Interviewer: What surface of the target does this binder cover?

Designer: A patch of strands, loops and a helix on a bacterial pyridoxamine 5'-phosphate oxidase N-terminal domain-containing protein, with both basic and acidic side chains. Every structure here, and every gain, loss or tie, is a computational estimate rather than a measurement.

Interviewer: The target sequence is: MKELQEYFENSKGFGVLATADSNGKVNAAIYSRPHFLEKETVTFIMRDRLTHHNLQSNPSATFLFVEEGAGFQGKRLYLKKTREENNPELVKKIKRRKLNDDNEEPTFLVYFTVEKELPLIGA

The starting nanobody, numbered sequentially rather than by an antibody scheme, is: QVKLEESGGGSVQAGGSLRLSCAASGHIGSYYAMGWFRQVPGKEREGVARINRDGGSTWYADSVRDRFTISQDNAKNTVYLQMNSLKLEDTAIYYCTLTVLGDGPYARDKYVWGQGTQVTVSS

Predicted complex (target, then binder):
């Protein structure tokens, strides 16, 4: 977990978070690098949209991170949701960029364990 | 093309009630919300209430929470705003919206707007 935190703190790129509903209907959306707020977990800031909706019935997710530059370097994380919280003050403290939300739209901190870590392109 | 038709605006004394309706027609897409914004002349539009078509999640501005209720009739693609305990500061033009919801913390929403309906609260 320390190595993964160091990786994301020192890497530039973009991420895609993939989720599915209980029937396996998939969704993918752009997400930034995860936050490391709890021991042995990764955390994402989420609005109450389709990604968050899917995670209410299916805790499985995949995070695909593509590093800046050529060569398609990055990581794939296989994730399982463990908990979430509505904590707007903590969100304000940790966000890296201004969120695209209404002032009063709920945001959530969603916590995941990492079940598997793979490179973006297989070796 | 999506069109929105609003009804139910008018004048009422403070403490009274009004019910707004908005019917959507046309091809709407897959993940969206409907809701209401309001605008006092010379000020910016502000969100009032929103309901997500899938699952029925609702959101309310703090200024109207517990006084206004949003509901939907999915068979008619229609949303309703029940406005109770109306105050002078509720006087505004109320716009129905249909929102194609972006996902992730940074995605933009796309809005379709109705023509607006005047609500006037007098003492």

Is the binder substitution Asp54Gly, in CDR2, likely to harm binding?

Designer: No, it's predicted to help, and this candidate becomes the incumbent, our best design so far. Asp54 has no steady contact, and glycine only grazes target His53. Elsewhere, binder Tyr31 gains packing on His53, Asn52 hydrogen-bonds to the target's Asp48 backbone, and Tyr106 meets target Ile30, while binder Pro105 loses a backbone bond to target Asn100. Glycine may let the loop settle differently.

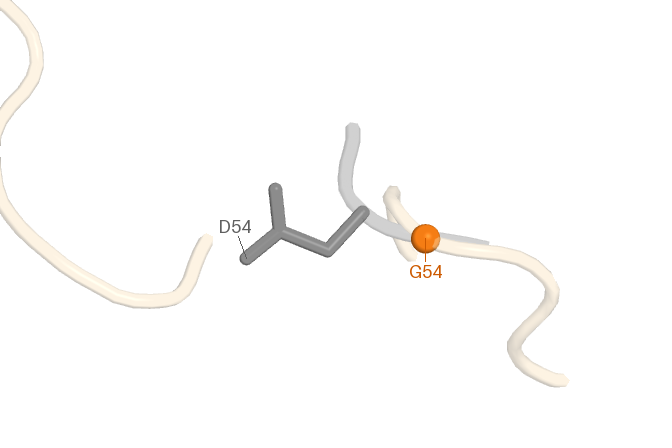
Asp54Gly, with the old side chain gray and the new residue orange; target residues, blue in the close-ups, are too distant to be drawn here. Throughout, dashed lines are the polar contacts of just the one model drawn; the discussion ignores those that don't recur across predictions.

Interviewer: Suppose I order Arg50His, also in CDR2. Better or worse than the incumbent?

Designer: Worse, by prediction. Arg50 forms a salt bridge with target Glu105, despite sitting near the like-charged target Arg49. Histidine yields no reliable pose; being shorter and mostly neutral, it probably can't keep that bridge.

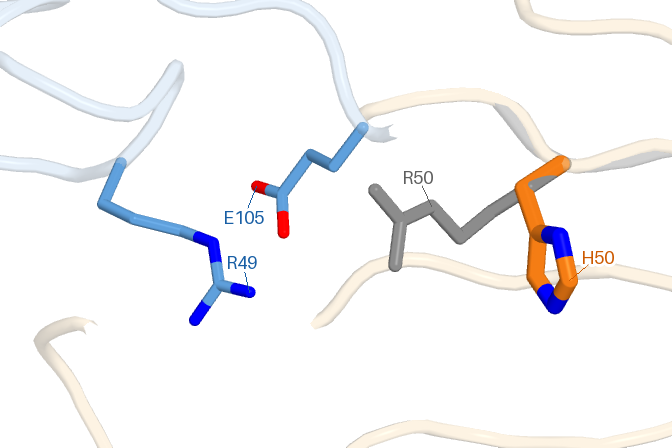
Arg50His laid onto the earlier design's pose, with target Arg49 and Glu105.

Interviewer: Claim: Tyr31Arg, in CDR1, makes a better binder. Agree?

Designer: Disagree; it's predicted to be about equal, so the incumbent stays. Binder Tyr31 rests against target Arg49, Leu50 and His53, while arginine keeps only Leu50. Binder Trp59 gains packing on target Glu105, and binder Asp109 a salt bridge with target Arg47, which may compensate.

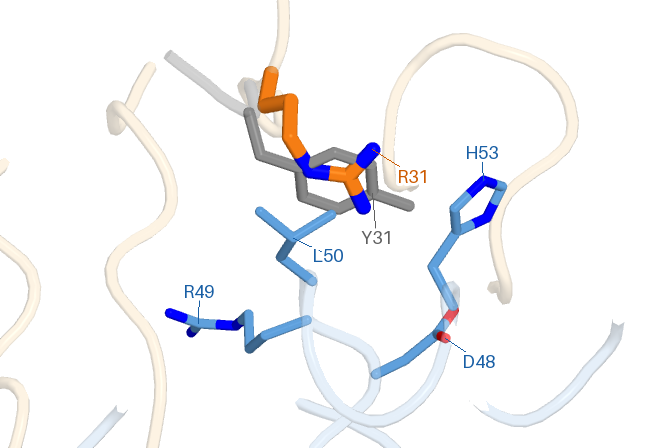
Tyr31Arg beside target Asp48, Arg49, Leu50 and His53.

Interviewer: Does Arg50Glu undermine what the incumbent does well?

Designer: Yes, predicted binding falls steeply. No credible pose emerges, but the arginine's salt-bridge partner, target Glu105, would now face another acid. That could explain why reversing the charge costs more than histidine does.

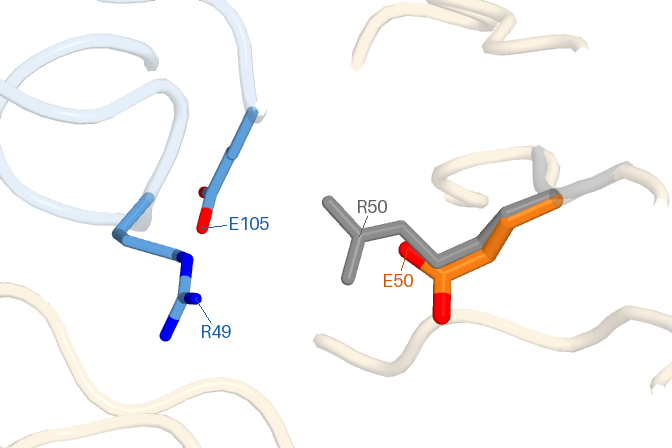
Arg50Glu placed on the earlier design's pose, near target Arg49 and Glu105.

Interviewer: Is Tyr31Asn likely to be harmful?

Designer: Yes, the prediction is weaker binding. Asparagine just brushes target Leu50 and gives up Arg49 and His53. Binder Trp59 again gains packing on target Glu105, apparently not enough to offset so small a side chain.

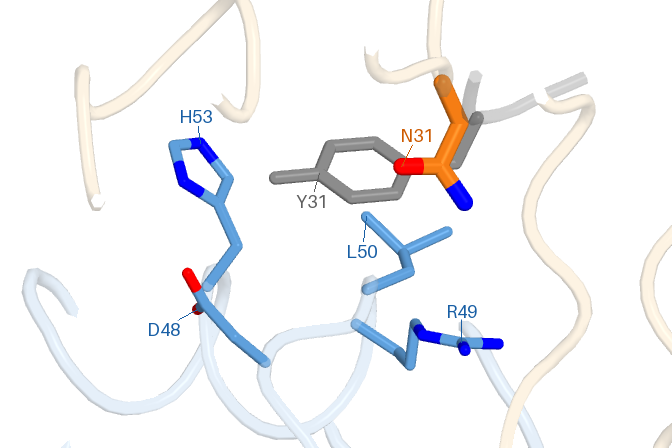
Tyr31Asn with target Asp48, Arg49, Leu50 and His53.

Interviewer: If I order Pro105Leu, in CDR3, should I expect better or worse?

Designer: Expect worse. The proline lies against the target's own Tyr31, and with leucine the placement becomes uncertain. A bulkier, purely hydrophobic side chain may fit this spot poorly.

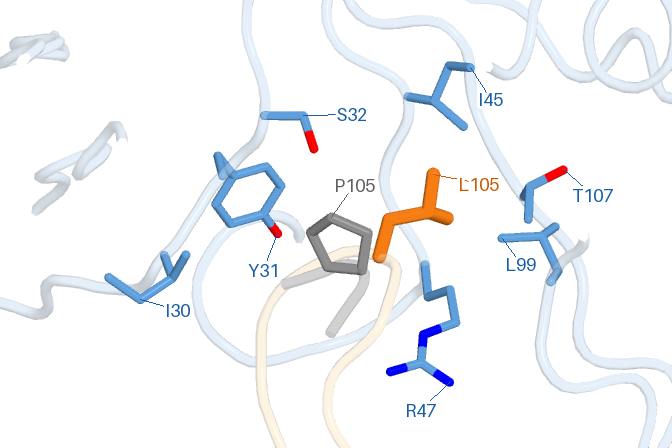
Pro105Leu among target Ile30, Tyr31, Ser32, Ile45, Arg47, Leu99 and Thr107.

Interviewer: Claim: Gly102Ser, in the same loop, beats the incumbent.

Designer: Disagree; modelled binding drops. Gly102 hydrogen-bonds through its backbone to target Arg49, and the serine candidate has no dependable pose. Perhaps that bond needs a backbone shape that glycine adopts more easily.

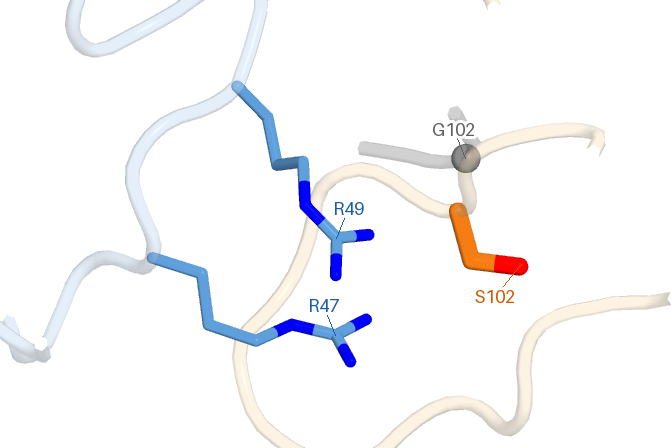
Gly102Ser near target Arg47 and Arg49.

Interviewer: Does the binder's Tyr31Leu undermine the incumbent?

Designer: Yes, it's predicted to bind worse, with no trustworthy pose. Leucine is hydrophobic but shorter than tyrosine, and may not span target Arg49, Leu50 and His53. Given that long arginine holds level and short asparagine doesn't, I infer that reach matters.

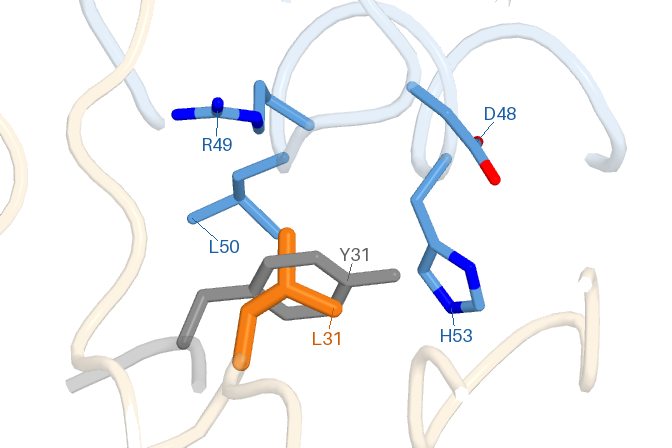
Tyr31Leu facing target Asp48, Arg49, Leu50 and His53.

Interviewer: Is Asp103Glu, in CDR3, likely to hurt?

Designer: Yes, badly, according to the prediction. Asp103 hydrogen-bonds to target Asn27, Tyr31 and Thr51, including the Thr51 backbone, and packs against Ala29, Arg49 and Thr51. Glutamate keeps the charge, yet no convincing pose results. Its extra methylene probably pushes the carboxylate out of that network.

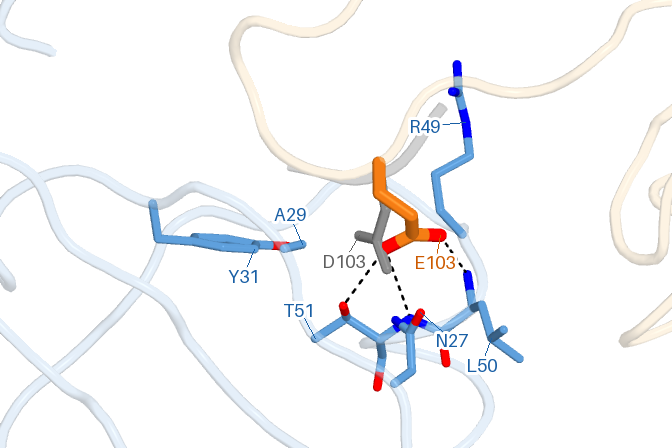
Asp103Glu amid target Asn27, Ala29, Tyr31, Arg49, Leu50 and Thr51.

Interviewer: I'm weighing an order for Gly104His, next along. Better or worse?

Designer: Far worse, as modelled. Gly104 makes a backbone hydrogen bond to target Arg47. The histidine candidate can't be placed with confidence, and I suspect there's no room for a ring.

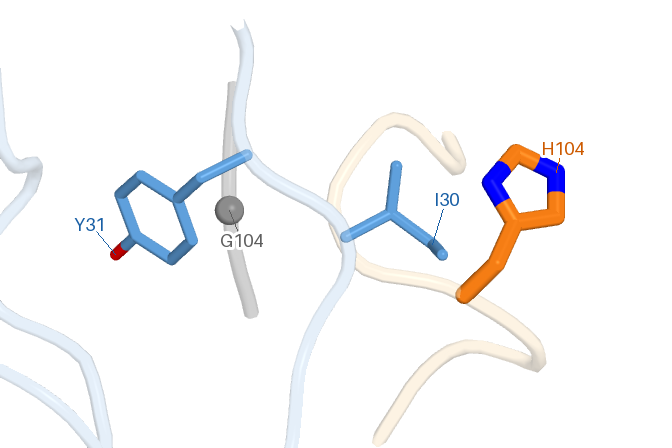
Gly104His overlaid on the earlier design's pose, with target Ile30 and Tyr31.

Interviewer: Claim: Gly104Ala binds better than the incumbent.

Designer: Disagree; the predicted loss is again large, and the pose unresolved. Even a methyl group seems too much, either crowding the target or disfavoring the turn that presents the backbone to target Arg47.

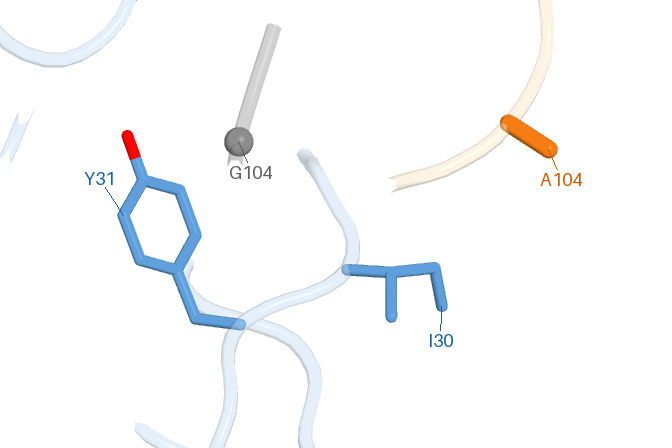
Gly104Ala set on the earlier design's pose, beside target Ile30 and Tyr31.

Interviewer: Does Gly104Pro undermine the incumbent?

Designer: Yes, severely, in the prediction, and it leaves no reliable pose. Proline adds bulk and restricts the backbone, so either could disrupt the glycine's bond to target Arg47.

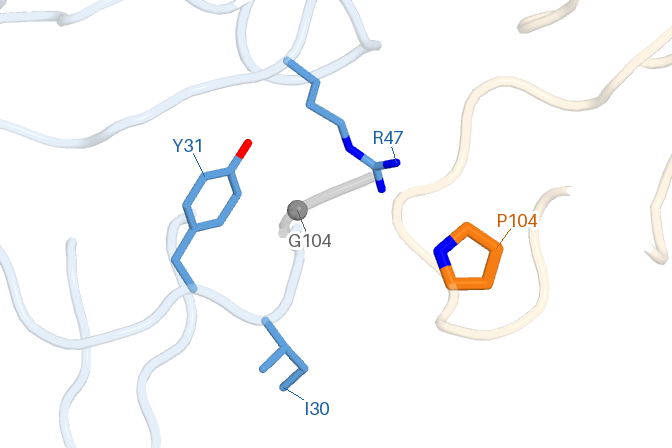
Gly104Pro superimposed on the earlier design's pose, with target Ile30, Tyr31 and Arg47.

Interviewer: Is Leu101Ile, in CDR3, likely to be harmful?

Designer: Yes, likely harmful to computed binding. Leu101 leans on target Arg49, while the isoleucine candidate has no clear placement. The two are the same size, so branching nearer the backbone may spoil the fit.

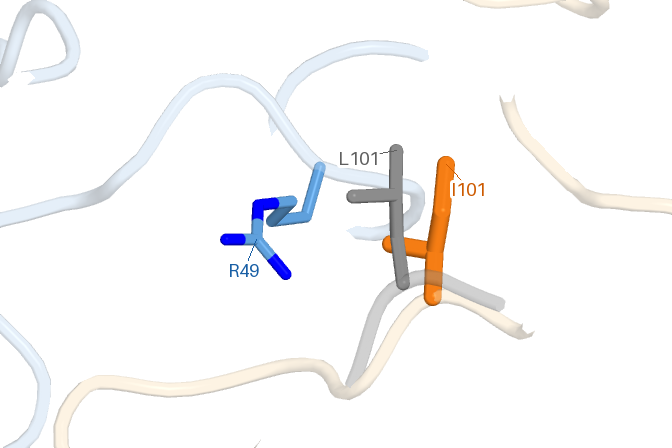
Leu101Ile next to target Arg49.

Interviewer: What about ordering Pro105Asp? Better or worse?

Designer: Better; predicted binding improves, and it becomes the incumbent. Aspartate keeps proline's packing on target Tyr31 and hydrogen-bonds to the side chain and backbone of target Ser32. Its own backbone bonds to the target's Ile30 backbone and to Arg97, and binder Arg50 now packs against target Glu105. Unlike proline, it has a backbone NH to offer, and unlike leucine, a polar side chain, which seems to suit this spot.

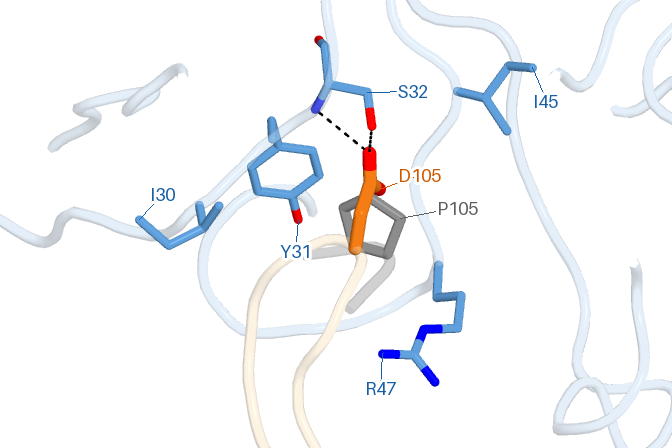
Pro105Asp with target Ile30, Tyr31, Ser32, Ile45 and Arg47.

Interviewer: Claim: adding Gly104Asp makes that incumbent a better binder.

Designer: Disagree; it's predicted to be far worse, with no settled pose. An acid might look attractive near target Arg47, glycine's backbone partner, but like histidine, alanine and proline it probably violates a need for space or flexibility.

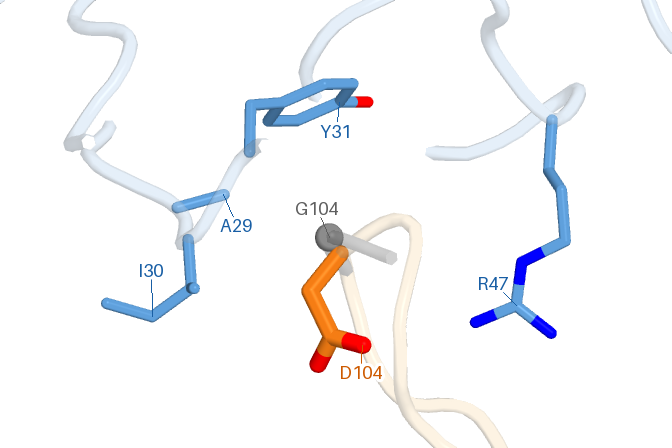
Gly104Asp near target Ala29, Ile30, Tyr31 and Arg47.

Interviewer: Does the binder's Tyr31Phe undermine the incumbent?

Designer: No, it keeps pace in the prediction, though it isn't carried forward. Phenylalanine covers the same target Arg49, Leu50 and His53, suggesting that the ring does the work and the hydroxyl is dispensable.

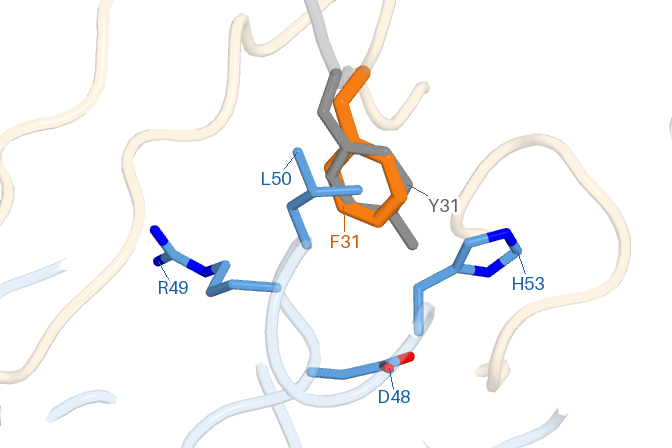
Tyr31Phe alongside target Asp48, Arg49, Leu50 and His53.

Interviewer: Is Ala107Arg, in CDR3, likely to be harmful?

Designer: Yes, binding is expected to weaken. Arginine gains salt bridges with target Asp102 and Glu105, but brings positive charge close to target Arg47 and Arg49. The backbone bonds from binder positions 107 and 104 to Arg47 both disappear. Repulsion and those losses plausibly outweigh the new bridges.

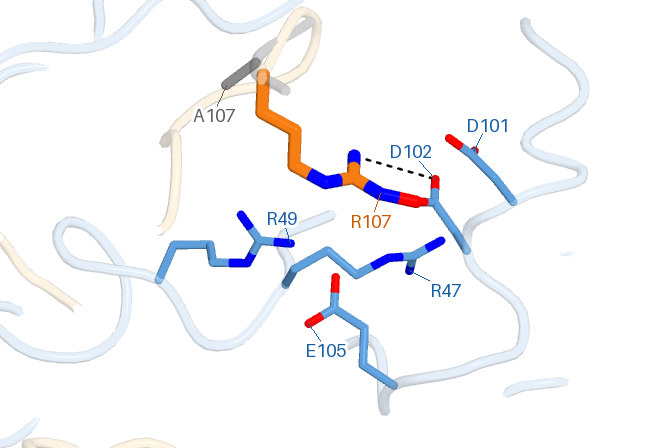
Ala107Arg among target Arg47, Arg49, Asp101, Asp102 and Glu105.

Interviewer: Should I order Tyr111Lys, in CDR3? Better or worse?

Designer: Better, by prediction, so it's the new incumbent. Neither residue touches the target steadily. Binder Ser57 gains packing on target Asp48, while Trp59 loses its bond to the target's Glu104 backbone and Ala107 its backbone bond to target Arg47. These contacts don't explain the gain.

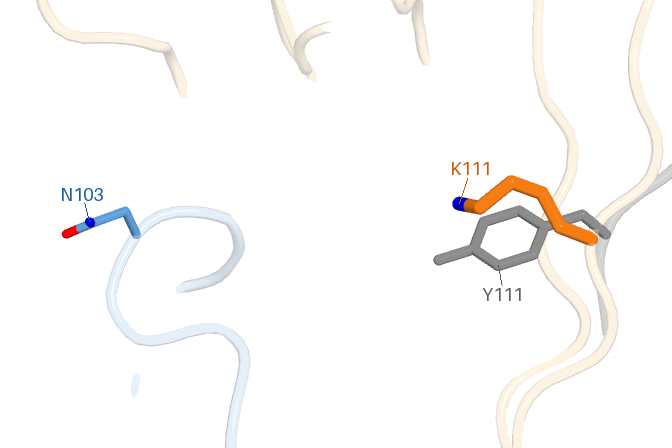
Tyr111Lys with target Asn103.

Interviewer: Which design is best overall?

Designer: The one combining Asp54Gly, Pro105Asp and Tyr111Lys. It's predicted to bind far better than the start, with moderate confidence in the modelled interface.

Its sequence is: QVKLEESGGGSVQAGGSLRLSCAASGHIGSYYAMGWFRQVPGKEREGVARINRGGGSTWYADSVRDRFTISQDNAKNTVYLQMNSLKLEDTAIYYCTLTVLGDGDYARDKKVWGQGTQVTVSS

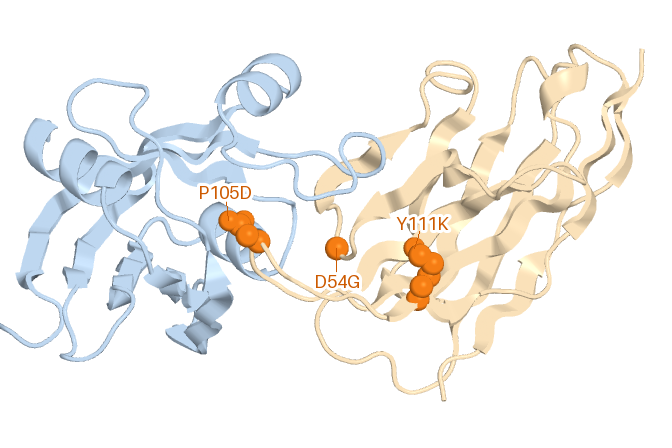
The final complex, target pale blue and binder pale orange, with side chains that differ from the start as orange spheres.

Interviewer: So what does this target want from a binder?

Designer: The predictions favor a closely fitted CDR3. That means leucine at 101 against target Arg49, glycines at 102 and 104 for backbone bonds to Arg49 and Arg47, and short acids on either side of 104: Asp103 for target Asn27, Tyr31 and Thr51, and Asp105 for target Ile30 and Ser32. Binder Asp109 adds a salt bridge to target Arg49.

Outside that loop, they favor Arg50 opposite target Glu105, and a far-reaching side chain at binder 31, where an aromatic ring covers the most surface. Binder Asn52 and Ser57 hydrogen-bond to target Asp48, and Trp59 lies along target Asn103 to Glu105, though no candidate varies those three. Gly54 and Lys111 are favored too, apparently indirectly.

The predictions argue against any side chain at binder 104, a longer acid at 103, serine at 102, isoleucine at 101, leucine at 105, shorter residues at 31, giving up the positive charge at 50, and putting arginine at 107 beside the target's own arginines.